Side-chain swaps in an antibody against a fungal TUDOR domain protein

The target is the Hypervirulence associated protein TUDOR domain-containing protein from Dikarya, possibly a single domain of it: MSSPKYMEGQKVEYHPIGGEHSSRTSTSTGKIIRVITEPDAAGSARVTVNASPHDPRYEIENDNTGKRSAVKEDNIERAIE

The starting antibody Fv, numbered sequentially along each chain, is: VH: EVQLVQSGPELKKPGASVKVSCKASGYTFTVYGINWVRQAPGQGLEWMGWIITMSGEPTYADDFKGRFVFSLDTSVSTAYLQISSLKAEDTAVYYCERGPSGKNWGQGTLVTVSS VL: DIQVTQSPSSLSASVGDRVTITCITSTDIGGYLNWYQQKPGKVPKLLISGANFLQPGVPSRFSGSGSGTDFTLTISSLQPEDVATYYCLQWYKLPRTFGQGTKVEIK

Predicted starting complex, target first:
Amino acid sequence: MSSPKYMEGQKVEYHPIGGEHSSRTSTSTGKIIRVITEPDAAGSARVTVNASPHDPRYEIENDNTGKRSAVKEDNIERAIE
Amino acid sequence: EVQLVQSGPELKKPGASVKVSCKASGYTFTVYGINWVRQAPGQGLEWMGWIITMSGEPTYADDFKGRFVFSLDTSVSTAYLQISSLKAEDTAVYYCERGPSGKNWGQGTLVTVSS
Amino acid sequence: DIQVTQSPSSLSASVGDRVTITCITSTDIGGYLNWYQQKPGKVPKLLISGANFLQPGVPSRFSGSGSGTDFTLTISSLQPEDVATYYCLQWYKLPRTFGQGTKVEIK
Repeated sequence: MSSPKYMEGQKVEYHPIGGEHSSRTSTSTGKIIRVITEPDAAGSARVTVNASPHDPRYEIENDNTGKRSAVKEDNIERAIE
Repeated sequence: EVQLVQSGPELKKPGASVKVSCKASGYTFTVYGINWVRQAPGQGLEWMGWIITMSGEPTYADDFKGRFVFSLDTSVSTAYLQISSLKAEDTAVYYCERGPSGKNWGQGTLVTVSS
Repeated sequence: DIQVTQSPSSLSASVGDRVTITCITSTDIGGYLNWYQQKPGKVPKLLISGANFLQPGVPSRFSGSGSGTDFTLTISSLQPEDVATYYCLQWYKLPRTFGQGTKVEIK
């Protein structure tokens, strides 16, 4: 069964929404507050994400700003705890 | 298909203990936390707390710090609620619910505390 | 703790009526509010997540609105099968807090 790679409560290093993997863009750290596997609204801006079990989104609260946003799995570099 | 299956109803006397189980299936258990919600007869829903399934770290709402203990057995994808020193006011249906989305609930476990 | 005040506590309306239920929170919770329907003897069912996101399979007569502190669940045309108790839940910060519930009946 394909499943999300990261877990609720996990601290991660990640690239915010809008970053491609095209360069060494700055990363942020945050805590995963929700793993999203169905279409839903996410983040402080209530953006609709078209998540599925095979294409999850991760709602992350940024450690520095406190803002929440949903990112794709590929935007997460690593778990840091 | 995601399922949370809870243990059956319990009839207990004051002062006893009870352990309610919540067995998860259809997903990777450690990805999502488990919430516990109480509903006394004829009353509203009351969030008791939750447990991070990856770490086993519980968080309790203030009214549930003490006699209420959340635990896990990840080898069988099961969360537990234990209530010690049962009181009549603990009579309620206890629900487990997966993660913050609020979509996946167990069927509820009626715990009746009566002399 | 974030207090959630749900109103009314009960209401009675006719089939076809527009019904509104409100939840007001003590602090700004953005859109982190869910609406649940619970029929007697049944588990709560999620209707709307994130204030306004209608769940699959929920009839389109249900809608949610609001952001910040003021939230509304609307049933545009009440049907007999909508007889239930409705709860809101804030999940912005722990502890999560439910509203007291609104019992909806057909008169």

Every structure and effect on binding here is computed rather than measured, reflecting how a model judges the predicted interface.

The first candidate, heavy-chain V31I in CDR-H1, is predicted to be harmless. Like valine, isoleucine rests against target P4, M7 and V35 and shares a backbone hydrogen bond with E8. Elsewhere, heavy-chain I52 gains contact with target G9, while heavy-chain T28 loses its hydrogen bond to target S3. The starting design remains the parent, the best so far and the base for each swap.

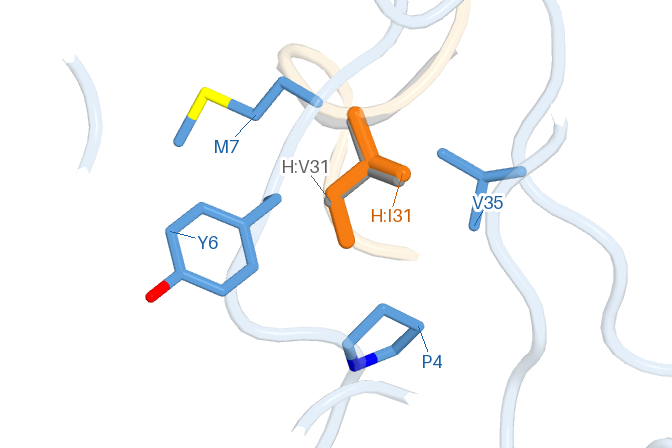
Heavy-chain V31I is shown with the old side chain gray, the new one orange, and target P4, Y6, M7 and V35 blue. Only one of the repeated predictions is pictured each time, with dashes for its possible hydrogen bonds; a bond that most other predictions lack is treated as absent in the text.

Light-chain S49E, in the framework, ranks far worse. The parent's serine hydrogen-bonds to target D40, whereas this candidate has no reliable pose. Glutamate probably brings too much bulk and a like charge beside that aspartate.

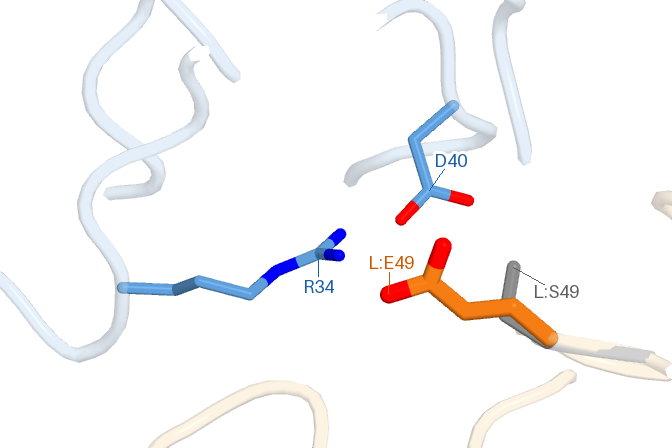
Light-chain S49E is laid onto the parent's pose beside target R34 and D40.

Heavy-chain G33D in CDR-H1 is a large predicted loss. The glycine's backbone hydrogen-bonds to target E8, and with aspartate the antibody's placement becomes uncertain. Lacking a side chain may be what lets this position approach the acidic E8 so closely.

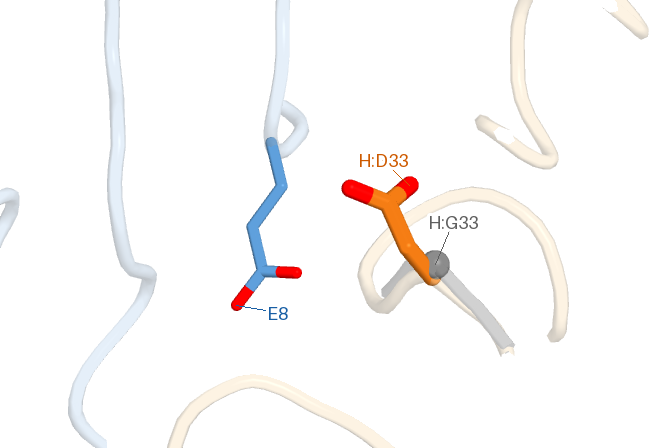
Heavy-chain G33D is laid onto the parent's pose near target E8.

In CDR-H2, heavy-chain M54T is predicted to weaken binding greatly. Methionine lies against target M7 and Q10, which a short, polar threonine may struggle to cover, though the new pose is too uncertain to confirm this.

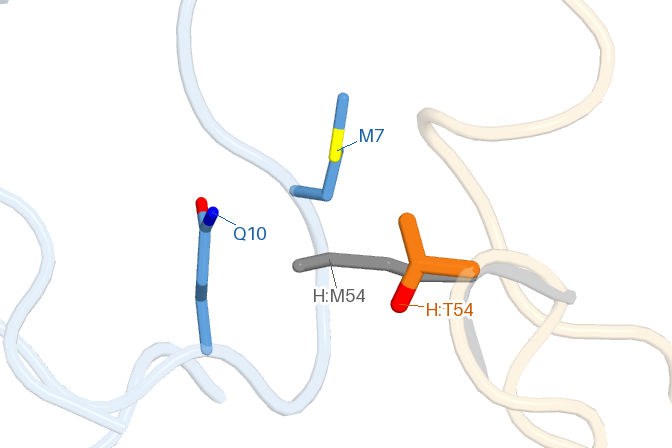
Heavy-chain M54T appears with target M7 and Q10.

The next candidate combines heavy-chain M54I with light-chain Y32F in CDR-L1 and G50D in CDR-L2, and it ranks far worse. In the parent, light-chain Y32 contacts target I33, E59 and R68 and hydrogen-bonds to E59, while light-chain G50 grazes target R46. No dependable pose emerges. Losing the tyrosine hydroxyl, shortening the methionine or adding a charge could each matter, so no single swap takes the blame.

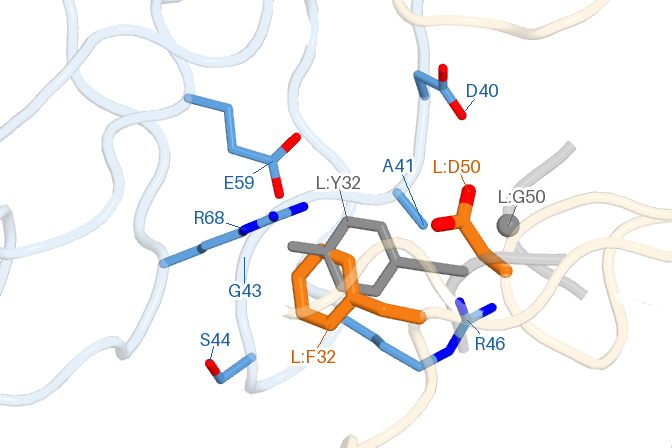
Light-chain Y32F and G50D appear with target D40, A41, G43, S44, R46, E59 and R68.

Light-chain Y32K alone is predicted to be very harmful. Lysine might seem a good partner for target E59, but the complex no longer settles into a trustworthy arrangement. The flat ring is gone, and target R68 may repel the added positive charge.

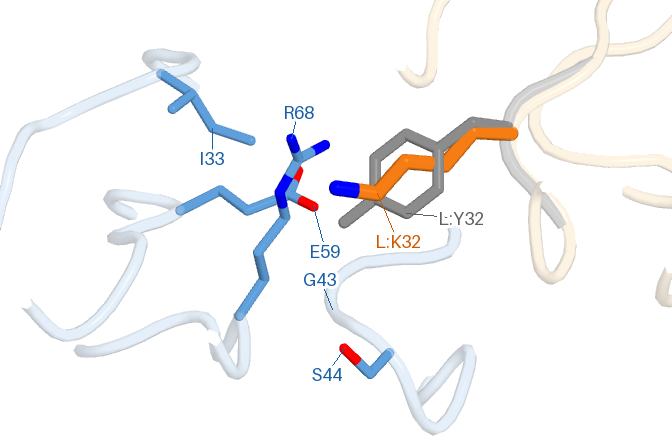
Light-chain Y32K is laid onto the parent's pose among target I33, G43, S44, E59 and R68.

Light-chain G50A is a predicted gain. Where glycine only brushed target R46, alanine sits against target A41, its methyl group apparently filling a small gap. Heavy-chain I52 also reaches target G9 and light-chain Y32 reaches target G43, although heavy-chain P100 loses contact with target E8. This candidate becomes the parent.

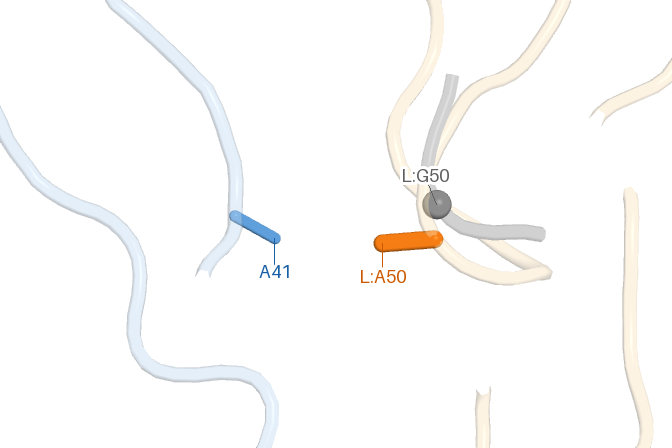
Light-chain G50A is shown beside target A41.

Light-chain L94Y in CDR-L3 ranks worse. Leucine has no consistent target contact, and tyrosine only skims target E8. Around it, heavy-chain W50 and P100 come against E8, heavy-chain Y32 leaves it, and heavy-chain I52 leaves target G9. The larger ring may disturb its neighbours while contributing little itself.

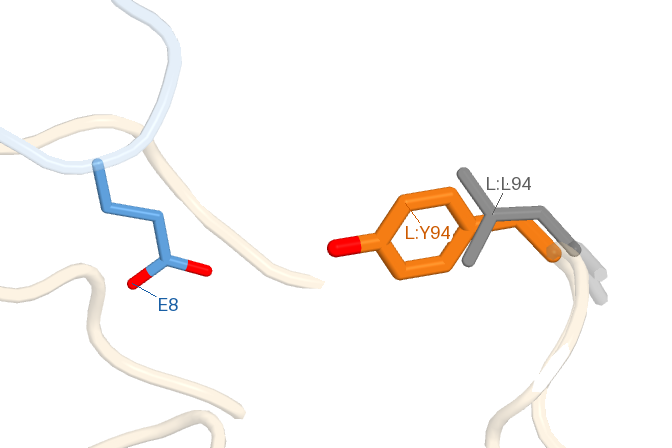
Light-chain L94Y is shown near target E8.

With light-chain Y32V, binding is predicted to weaken sharply. The parent's tyrosine touches target G43, E59 and R68 and hydrogen-bonds to E59. The candidate cannot be placed with confidence, plausibly because valine has neither that reach nor a hydroxyl.

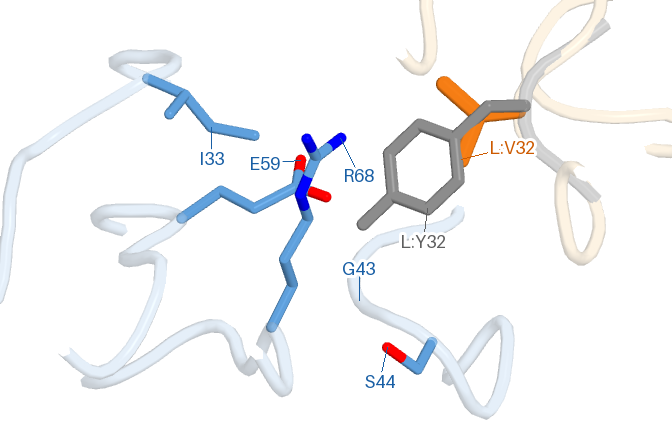
Light-chain Y32V is laid onto the parent's pose among target I33, G43, S44, E59 and R68.

Heavy-chain M54F is predicted to strengthen binding greatly. Phenylalanine keeps methionine's contacts with target M7 and Q10 and adds G9. Glycine leaves its backbone exposed, so a broad, rigid ring probably covers this stretch better than a flexible chain can. The swap joins light-chain G50A in the parent.

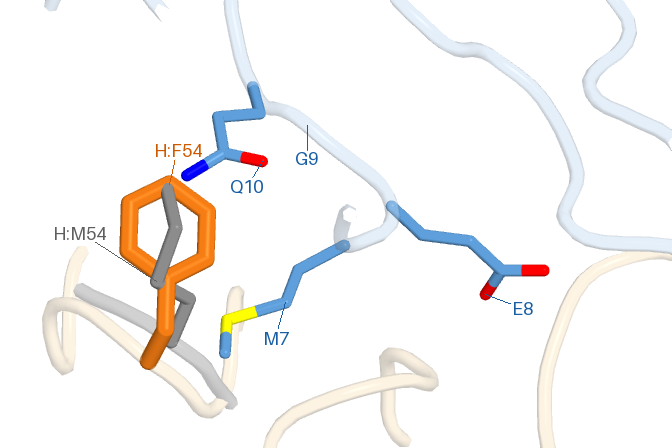
Heavy-chain M54F appears with target M7, E8, G9 and Q10.

Light-chain Y32S ranks far worse than this parent. Serine holds none of tyrosine's contacts with target G43, E59 and R68, and the antibody shifts on the target. A hydroxyl seems insufficient without the ring that carries it out to E59.

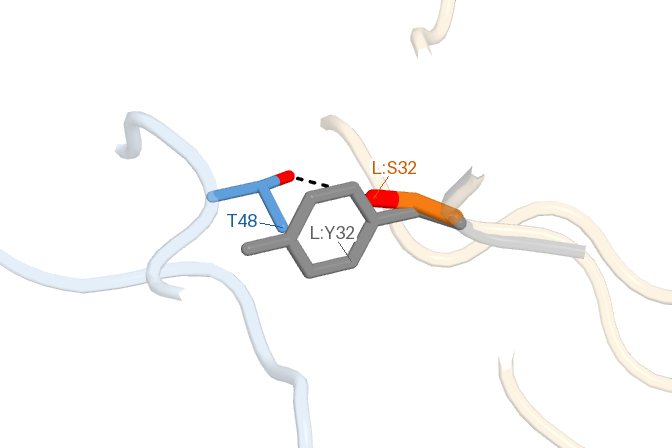
Light-chain Y32S is shown with target T48, with the parent laid onto the candidate's pose.

Heavy-chain S55N in CDR-H2 is predicted to be neutral. Neither residue engages the target consistently, which likely explains the tolerance even right beside heavy-chain F54. The parent keeps serine.

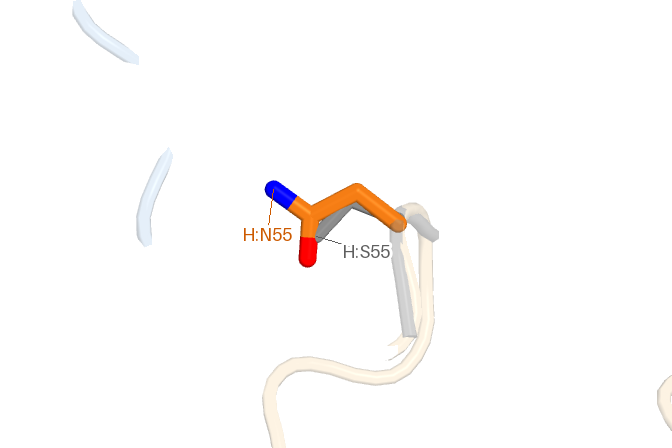
Heavy-chain S55N is shown with no target residue close enough to draw.

Heavy-chain F54K brings a large predicted loss. Lysine still meets target M7 but gives up G9 and Q10, and heavy-chain T30 loses its own contact with M7. Length alone appears inadequate here, since a slender, charged side chain offers little of the ring's nonpolar surface.

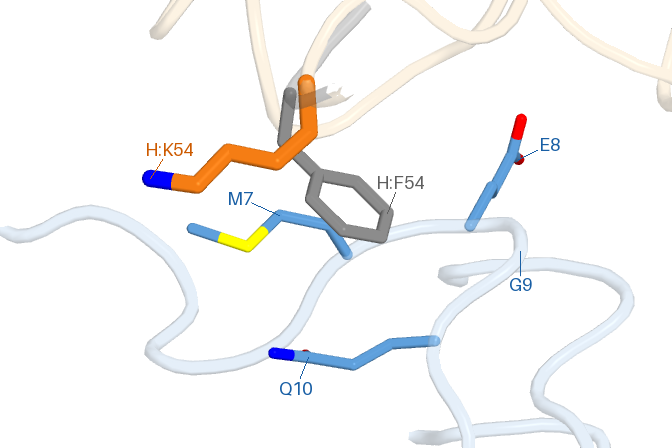
Heavy-chain F54K appears with target M7, E8, G9 and Q10.

Heavy-chain T28S in CDR-H1 ranks about the same. Threonine's hydrogen bond to target S3 fades to a glancing touch, suggesting that this bond to a loop near the target's N-terminus is worth little. The parent is unchanged.

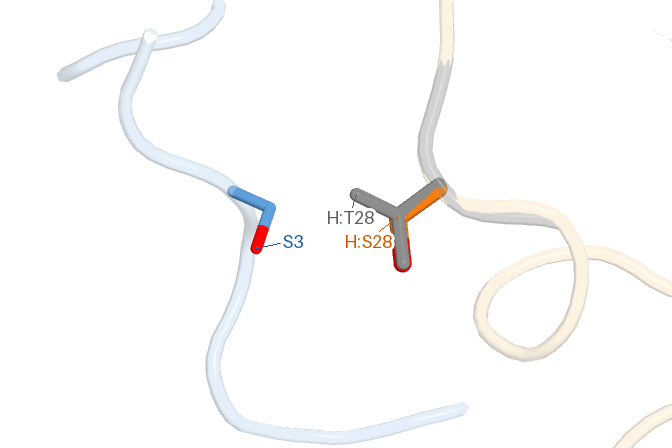
Heavy-chain T28S is shown beside target S3.

In CDR-H3, heavy-chain P100S is predicted to be harmful. Serine retains proline's contact with target R34 and even adds a hydrogen bond to the backbone of target V35, but light-chain A50 loses contact with target A41. Proline's rigidity may support the surrounding fit, which could matter more than an extra bond.

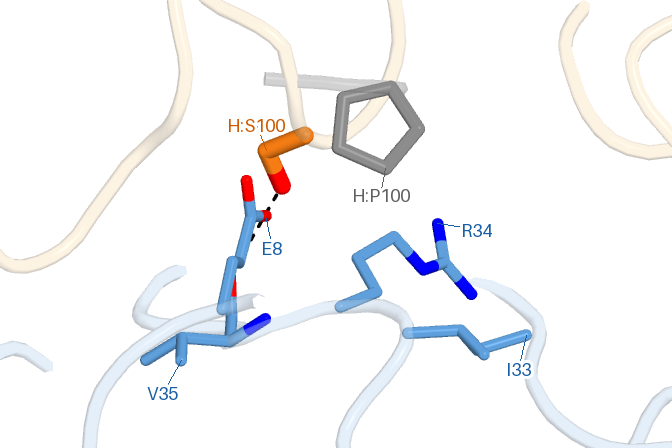
Heavy-chain P100S appears with target E8, I33, R34 and V35.

Heavy-chain Y32N in CDR-H1 makes no clear predicted difference. Tyrosine leans on target E8 and V35 and hydrogen-bonds to T37. Asparagine stays against E8 and bonds instead to E8 and the V35 backbone, while contact with target M7 passes from heavy-chain T30 to V31. The exchanges seem to balance, and the swap is not kept.

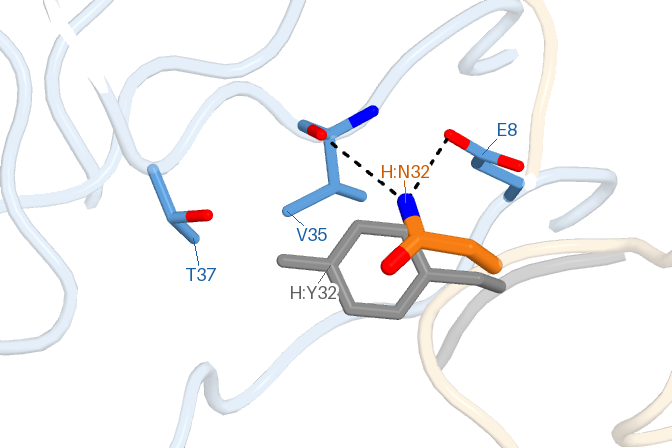
Heavy-chain Y32N is shown with target E8, V35 and T37.

Together, heavy-chain Y32F, heavy-chain S101G in CDR-H3 and light-chain N52G in CDR-L2 are predicted to be helpful. Phenylalanine stays against target E8 and V35 but lacks the hydrogen bond to T37. The glycines remove the faint contacts of heavy-chain S101 with target R34 and light-chain N52 with target R46. These contacts do not explain the gain, and no swap can be credited alone. All three are carried forward.

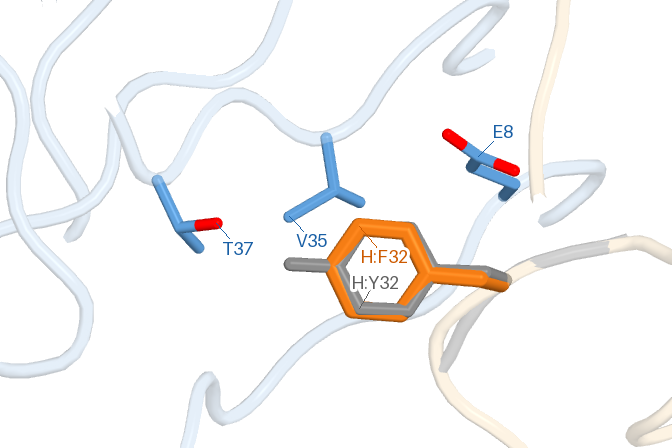
Heavy-chain Y32F is shown with target E8, V35 and T37.

The best design overall carries heavy-chain Y32F, M54F and S101G with light-chain G50A and N52G. It ranks far better than the start, and its interface is confidently predicted. Its sequence is: VH: EVQLVQSGPELKKPGASVKVSCKASGYTFTVFGINWVRQAPGQGLEWMGWIITFSGEPTYADDFKGRFVFSLDTSVSTAYLQISSLKAEDTAVYYCERGPGGKNWGQGTLVTVSS VL: DIQVTQSPSSLSASVGDRVTITCITSTDIGGYLNWYQQKPGKVPKLLISAAGFLQPGVPSRFSGSGSGTDFTLTISSLQPEDVATYYCLQWYKLPRTFGQGTKVEIK

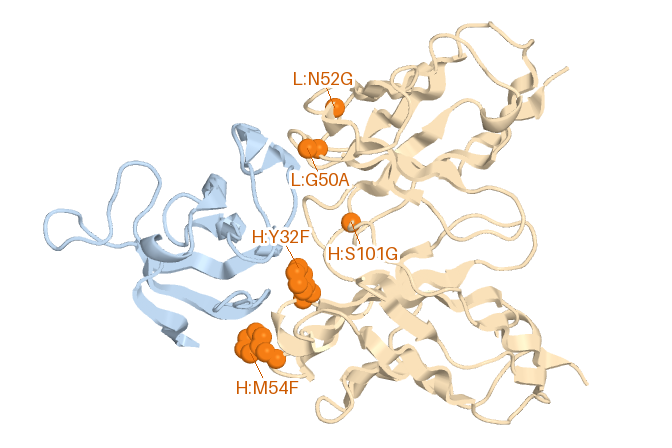
The final complex shows the target in pale blue, the antibody in pale orange, and side chains that differ from the start as orange spheres.

Against this target, the predictions favor a broad nonpolar ring at heavy-chain 54, covering target M7, G9 and Q10, and tyrosine at light-chain 32, spanning target G43, E59 and R68 and bonding to E59. Near the target's acidic residues they favor several small ones: heavy-chain G33 at target E8, light-chain S49 at target D40, and light-chain A50 against the adjacent A41. Proline is preferred to serine at heavy-chain 100, beside target R34.

The modelled interface also includes heavy-chain K103 in a salt bridge with target E38, light-chain F53 on target P39 to A41, and light-chain W91 and Y92 on target R34 and R68 respectively, though no candidate tests these. Heavy-chain 28, 31, 32 and 55 tolerate the swaps tried.

The predictions argue against acidic side chains facing target E8 or D40, lysine or short side chains at heavy-chain 54 and light-chain 32, and tyrosine at light-chain 94.